# Swapping side chains on a minibinder for ribonuclease VapC

The target was ribonuclease VapC from Myxococcota.

Target sequence: MIWFLDASAITKRYVEEPGSPAVRRLFSPRVRRAASALSLVEVPAAVFRRARGGDLAEEAAERIADRVPVDLESGEVVEPRSAVLALAAELVARRPLRGYDAVQLASALRLARETRFALTFVCADRNLCRIARTEGIRALRV

Starting minibinder: MFRFRDDDDDEDGEIDFFDYLEEQARQVRRNGGGDKEARKAAAREAFEEMKKEVAFRVREDDDDEEAVFELFLLAVLR

In silico complex, binder last:
């Protein structure tokens, strides 16, 4: 099983929310993780947004942002190259997706087609999880 | 008894679905045999029992059952 974590799921590793225990388990050394390289930007953006909203100290957000690349690079990181972007463009044409969500889902779909392992798409957004299942991959909403 | 993620976390006495899974996995580890295959079989049996819960049925539109089982199994086999 490969666990592809959307940015919304990865954020739960660093900000305590419902589902954080499940996300932390998916960061165990024996787990096959994958993420889009886009999450290297999206996760820090979400964390700093929480800090500006008063949910955590700015210094804590800075430490988290320093950890994100290290944590993601311990697994598979999918670059949004031309094949991923082409699929993302097709997805937004047929599904009600934001551009970032389409890149996340396209990255997972491309990886699922390139591996023999079953892939599960993990995200916090109910709509994105539903769309992932409609596109033919497993989903887990955290 | 069991409330899923889309519930408000401010509510007293609510148990997060994933906290419930972690607790059930702990019980399987405590009661299970020594070898990996025996623990996997115990995990499957416990999971099939959990699926009978109304709270589990509420989430079936959100999650693939096999993905939830694999997450549960990761917790059991630690």
């Amino acid at each position: 099983m490969i666990w592809f974590l959307d940015a919304s799921a990865i954020t739960k590793r660093y900000v305590e929310e419902p589902g954080s225990p499940a996300v932390r388990r998916l960061f165990s050394p024996r787990v096959r993780r994958a993420a889009s390289a886009l999450s290297l930007v999206e996760v820090p953006a979400a964390v700093f947004r929480r800090a500006r909203g008063g949910d955590l100290a700015e210094e804590a957000a800075e430490r988290i942002a320093d950890r994100v690349p290290v944590d993601l690079e311990s697994g598979e990181v999918v670059e949004p190259r031309s094949a991923v972007l082409a699929l993302a463009a097709e997805l937004v044409a047929r599904r009600p997706l934001r551009g970032y969500d389409a890149v996340q889902l396209a990255s997972a779909l491309r990886l699922a087609r390139e591996t023999r392992f079953a892939l599960t798409f993990v995200c916090a957004d109910r709509n994105l999880c539903r769309i992932a299942r409609t596109e033919g991959i497993r989903a887990l909403r955290v | 008894m069991f409330r899923f993620r889309d519930d408000d976390d401010d509510e007293d006495g609510e148990i997060d679905f994933f906290d419930y899974l972690e607790e059930q996995a702990r019980q399987v580890r405590r009661n299970g045999g020594g070898d990996k295959e025996a623990r996997k079989a115990a995990a499957r049996e416990a999971f099939e029992e959990m699926k009978k819960e109304v709270a589990f049925r509420v989430r079936e539109d959100d999650d693939d059952e096999e993905a939830v089982f694999e997450l549960f199994l990761l917790a059991v086999l630690r």

Every structure and outcome here was computed, and none was checked by experiment.

## I15A + R78N

We begin with I15A + R78N, which came out ahead in the prediction and became the incumbent, the design to beat. Binder A15 reached target P18, whereas isoleucine had found no lasting partner. Binder R78 had sat near target R25 and R30, and neutral asparagine plausibly relieved that repulsion. Either loop swap could have been responsible, and both were carried forward.

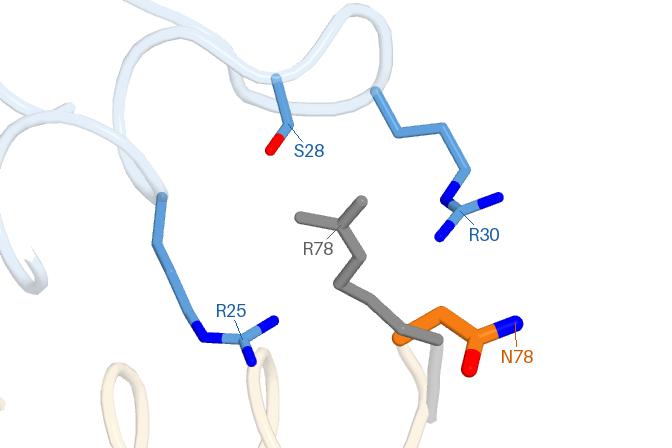
R78N beside target R25, S28 and R30, with the old side chain gray, the new one orange and target residues blue. Throughout, dashed lines are the polar contacts of just the one model drawn; the text follows the consensus of the predictions, so the two can differ.

## F18M + E70K

F18M + E70K was a predicted loss. In the binder's first helix, methionine kept target A22 but traded G19 and V142 for L140. In the third helix, lysine kept target W3 and let go of M1. The binder also shifted, so the cost may have extended beyond either site.

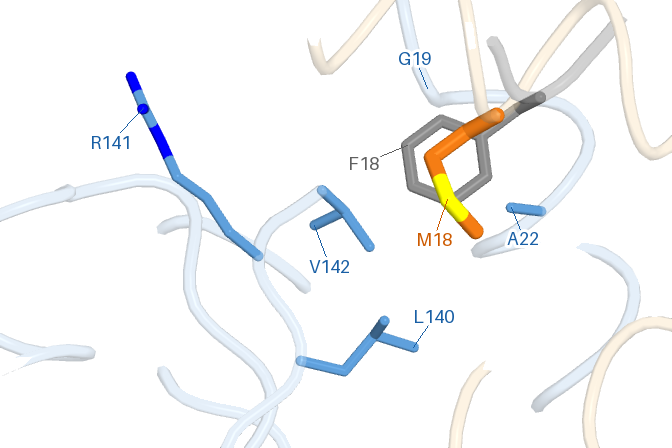
F18M with target G19, A22, L140 and V142.

## F18E + E60M

The variant F18E + E60M fell far behind in the prediction, and the binder could no longer be placed reliably. Putting a charge where the ring had covered target G19, A22 and V142 was probably costly. However, E60 in the binder's second helix had hydrogen-bonded through its backbone to target R133, so that swap may have contributed.

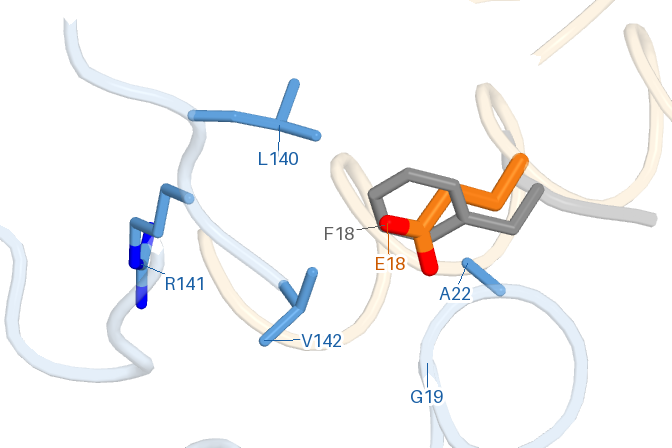
F18E near target G19, A22 and V142.

## K36R

K36R left predicted binding about the same and was not kept. Neither lysine nor arginine made lasting contact with the target from this spot on the second helix.

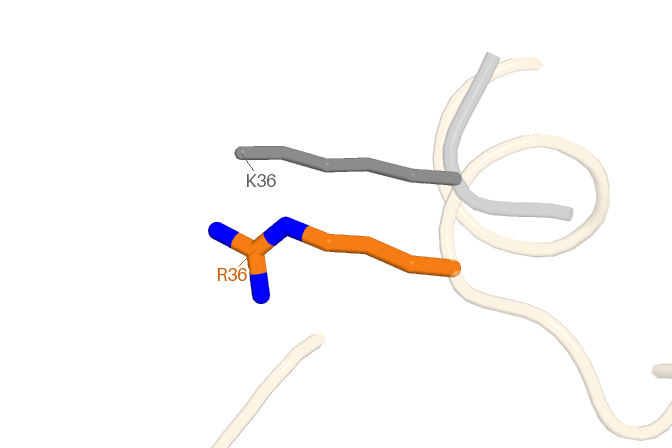
K36R, with no target residue near enough to draw.

## A67L

A67L, on the third helix, was expected to hurt. Alanine had rested against target T120, and leucine reached M1, R138 and L140 as well. Meanwhile, binder D62 lost its salt bridge to target R126 and its contact with R141. The extra bulk seems to have bought local packing at the neighboring loop's expense.

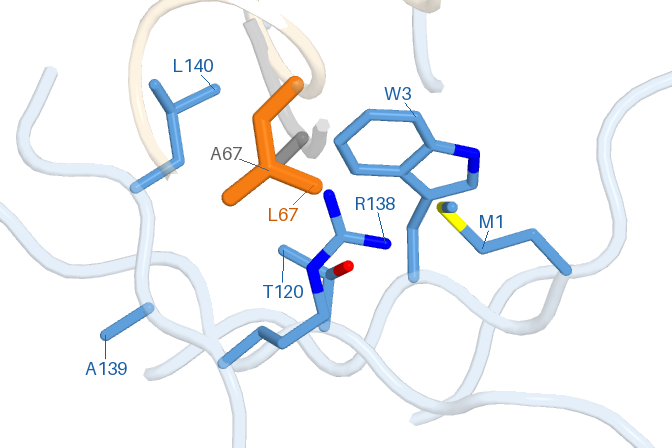
A67L among target M1, T120, R138 and L140.

## L74Y

The swap L74Y was expected to reduce affinity. Leucine on the third helix had touched target V31, and tyrosine added R25 and a hydrogen bond to S28. But the binder moved, drawing its D62 away from target R126 and R141, and its L71 away from target A22. New hydrogen bonds, here and elsewhere, apparently did not compensate.

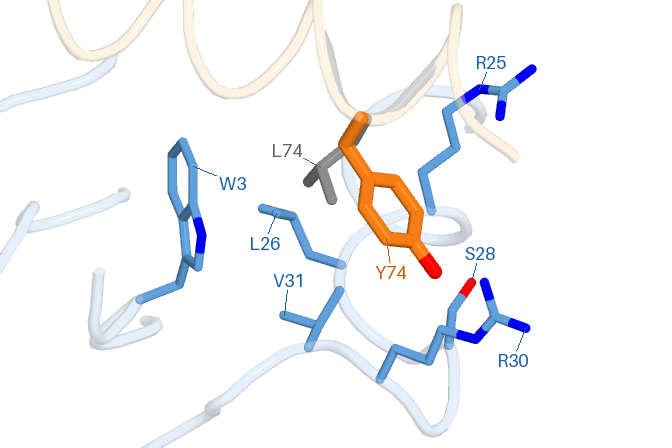
L74Y beside target R25, S28 and V31.

## D64M

D64M brought a large predicted loss. In the loop before the third helix, aspartate had lain against target R138 and shared a backbone hydrogen bond with A139. With methionine, no trustworthy arrangement emerged. Perhaps the loop needed a short, acidic residue beside this arginine-rich surface.

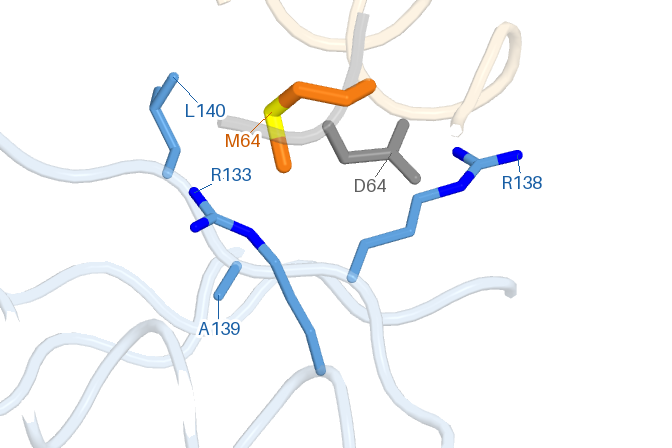
D64M near target R133, R138 and A139.

## M1G

With M1G, at the binder's amino terminus, the prediction was essentially unchanged. Neither residue engaged the target consistently, and the incumbent stayed.

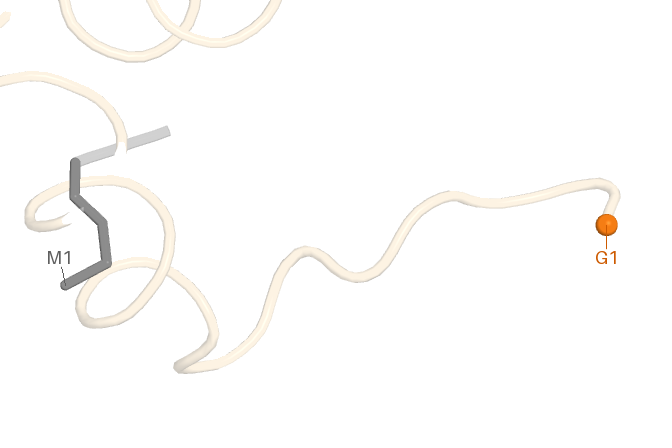
M1G, with the old binder overlaid on the new pose and no target residue within drawing range.

## E22P

E22P was expected to hurt badly. Glutamate on the first helix had formed a salt bridge with target R25, and the variant had no dependable placement. Proline removes the charge and also disrupts helical hydrogen bonding, so either effect could have mattered.

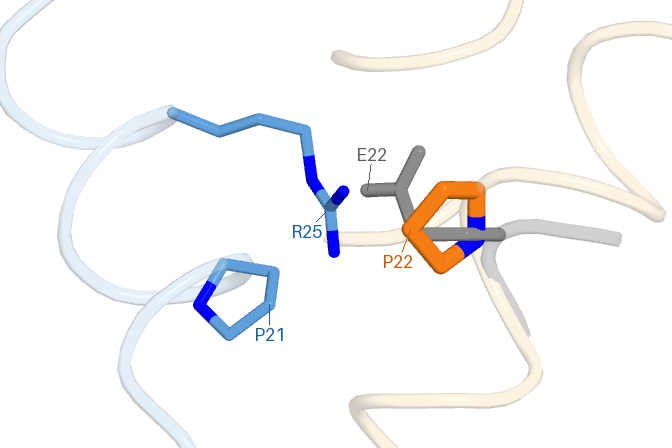
E22P with target P21 and R25.

## D64L

The prediction put D64L far behind the incumbent. As with methionine, the contacts with target R138 and A139 gave way to an uncertain complex. This strengthened the suspicion that a larger, greasy side chain did not suit this loop position.

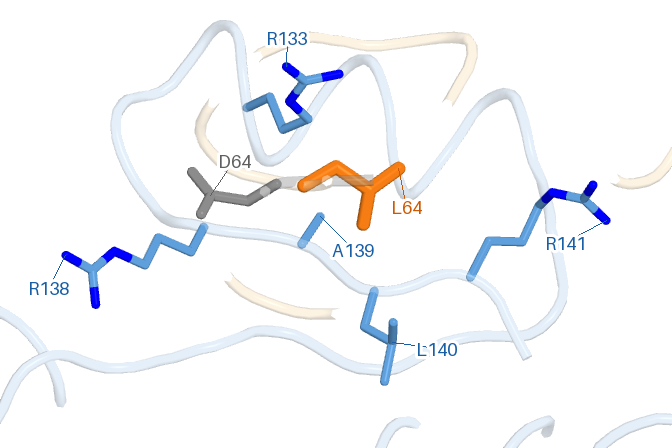
D64L overlaid on the earlier design's pose, near target R133, R138 and A139.

## D12E + L71R

D12E + L71R produced a steep predicted loss, with no reliable docking. Binder loop residue D12 had lacked a regular partner, while L71 on the third helix had nestled against target A22 and L26. Forcing a charge onto that nonpolar patch was the likelier problem, although the swaps were not tested apart.

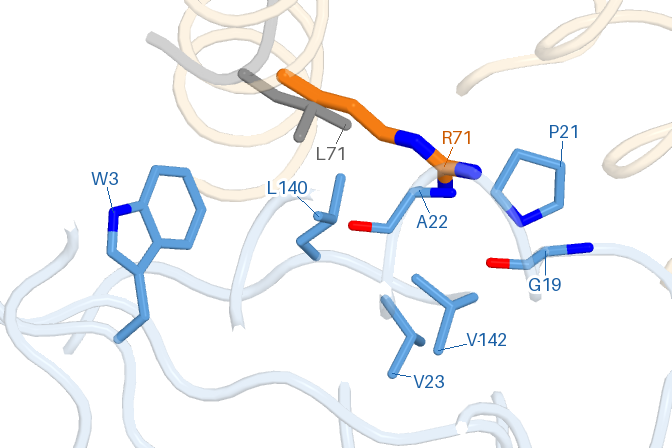
L71R overlaid on the earlier design's pose, with target W3, A22 and L140.

## E22L + E70L

E22L + E70L was expected to reduce affinity sharply, and where the binder sat became unclear. The first swap removed the acid that had paired with target R25. The second replaced a glutamate lying against target M1 and W3. Leucine might look suitable for those neighbors, but any benefit was undetectable in this pair.

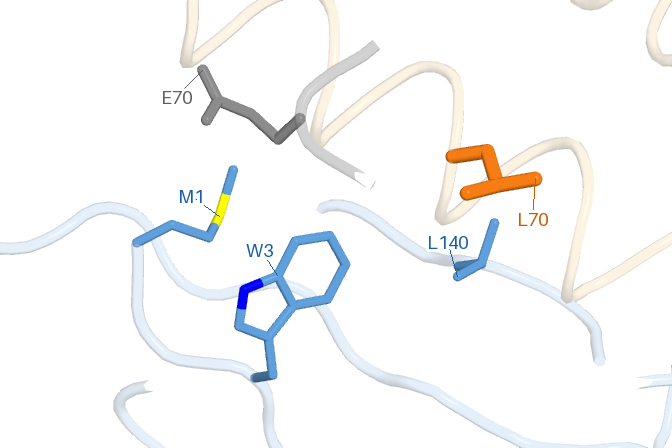
E70L overlaid on the earlier design's pose, beside target M1, W3 and L140.

## F18I + L74I

F18I + L74I came out behind in the prediction. Binder I18 only grazed the surface around target G19 and A22 that phenylalanine had covered, while I74 kept target V31 and added W3. The binder's D61 and D62 also lost contacts with target arginines. Poorer coverage at position 18 was a plausible cause, though not an isolated one.

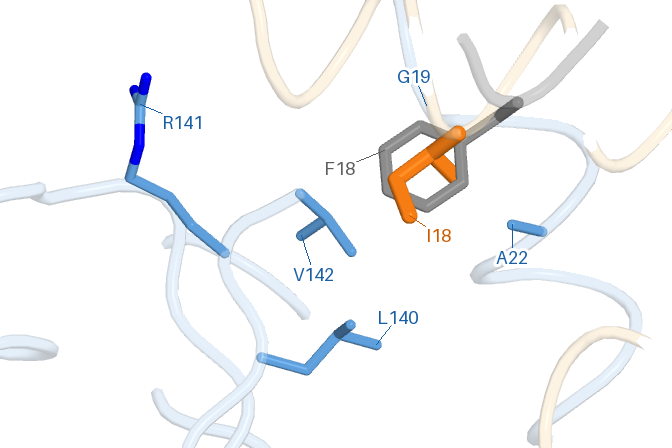
F18I with target G19, A22, L140 and R141.

## D63Q

D63Q delivered a large predicted gain and joined I15A + R78N in the new incumbent. Like aspartate, glutamine in this loop hydrogen-bonded to the backbone of target R141, but it leaned on R141 instead of L140.

Its neighbors rearranged too. The backbone of binder D61 switched from target R133 to R141, that of D62 took up R133, and E66 settled against target R138. Binder R59 gave up its hydrogen bond to R141 but escaped that residue's positive charge. The longer, neutral side chain may have let the whole segment sit more comfortably.

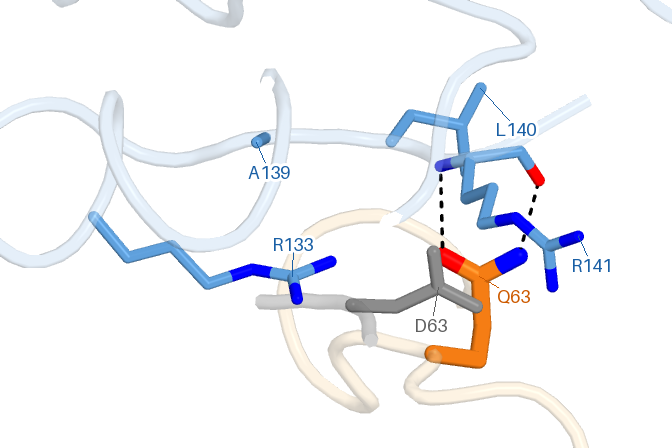
D63Q beside target R133, L140 and R141.

## D64E

Against this incumbent, D64E was a heavy predicted loss. Aspartate had touched target R138, whereas glutamate reached L140 and the backbone of R141. The binder shifted, its D61 losing target R141 and its D16 losing target P18 and G19. Since the charge was unchanged, one extra methylene was apparently too much.

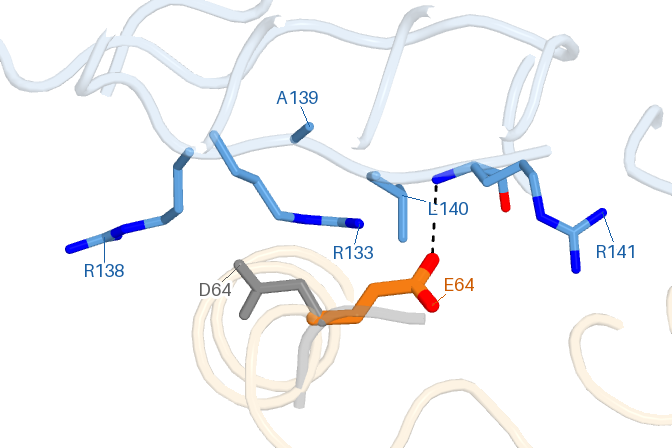
D64E among target R138, L140 and R141.

## R30A + A75F

R30A + A75F was expected to hurt greatly. Binder position 30, on the first helix, had no stable target contact before or after. On the third helix, A75 had touched target R25, and phenylalanine added A22 and a backbone hydrogen bond to R25. Yet binder D16 lost target P18 and G19, and D61 lost R141, suggesting that the ring disturbed the wider fit.

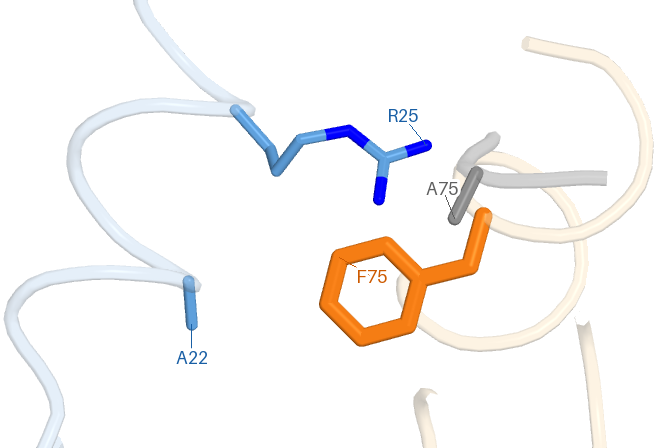
A75F with target A22 and R25.

## D64E + E66D

The pair D64E + E66D trailed far behind in the prediction. Binder E64 left target R138 for a salt bridge with R133 and a hydrogen bond to the R141 backbone. Shortening binder E66, on the third helix, broke its salt bridge to target R138, and D62 lost its bridge to R126. Because D64E had fared so poorly alone, the cost of E66D remained unknown.

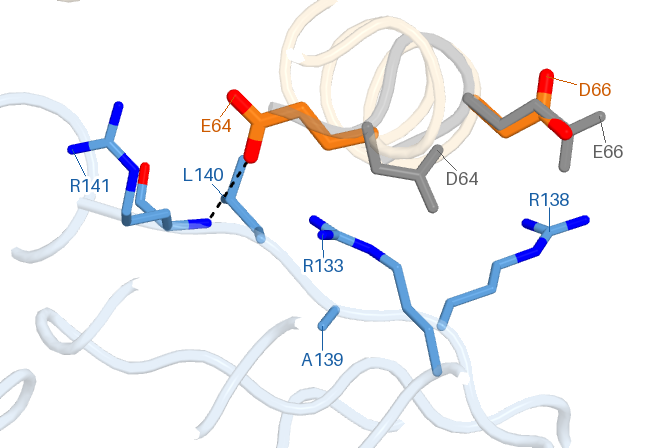
D64E + E66D near target R133, R138 and R141.

## A75F

A75F alone was expected to reduce affinity substantially. The ring again added target A22 to the contact with R25, while binder D16 again lost target P18 and G19, and F18 lost L140. The predicted damage therefore did not require R30A. Most likely, there was too little room for so large a side chain.

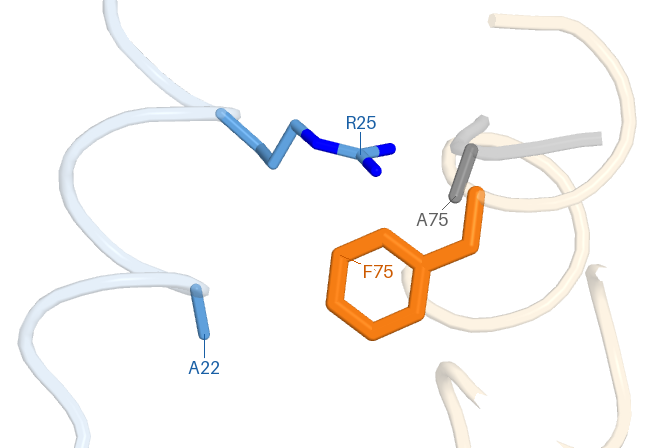
The single swap A75F beside target A22 and R25.

## What this target wants from a binder

The best design carried I15A + D63Q + R78N and finished far ahead of the start in the prediction, with a confidently modelled interface.

Final sequence: MFRFRDDDDDEDGEADFFDYLEEQARQVRRNGGGDKEARKAAAREAFEEMKKEVAFRVREDDQDEEAVFELFLLAVLN

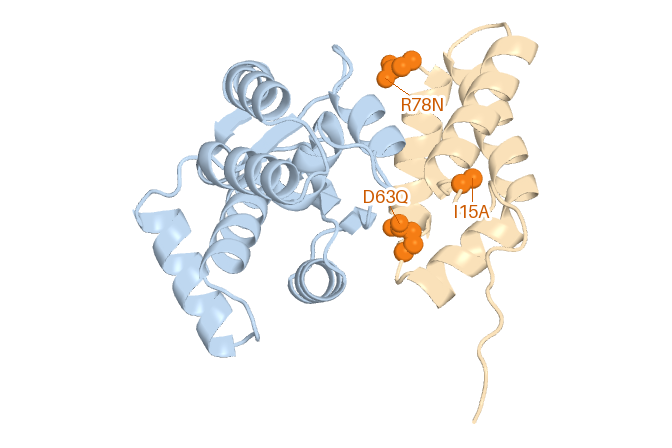
The whole final complex, with the target pale blue, the binder pale orange and side chains that differ from the start as orange spheres.

The predictions favored a precisely fitted, mostly acidic segment from binder position 61 to 66, facing the target's arginines. Binder D62 paired with target R126 and R130, and E66 with R138. Charge was only part of it: neutral glutamine at 63 gave the clearest single gain, and aspartate at 64 far outperformed glutamate, leucine and methionine.

Elsewhere, the favored design placed binder D16 at target P18 and G19, aromatic F18 across G19, A22, L140 and V142, and acidic E22 opposite R25. Along the third helix, binder E70 met target M1 and W3, nonpolar L71 covered A22 and L26, and L74 lay against R25 and V31. Just beyond, neutral N78 hydrogen-bonded to target R30. The preferences at 15, 18, 66, 70, 71 and 78 rested on paired swaps and were less certain.

The predictions argued against extra bulk at binder positions 67, 74 and 75, proline at 22 and, more tentatively, charge at 18 or 71. Larger side chains repeatedly gained neighbors locally while contacts disappeared elsewhere, so the fit of the whole interface was the better guide.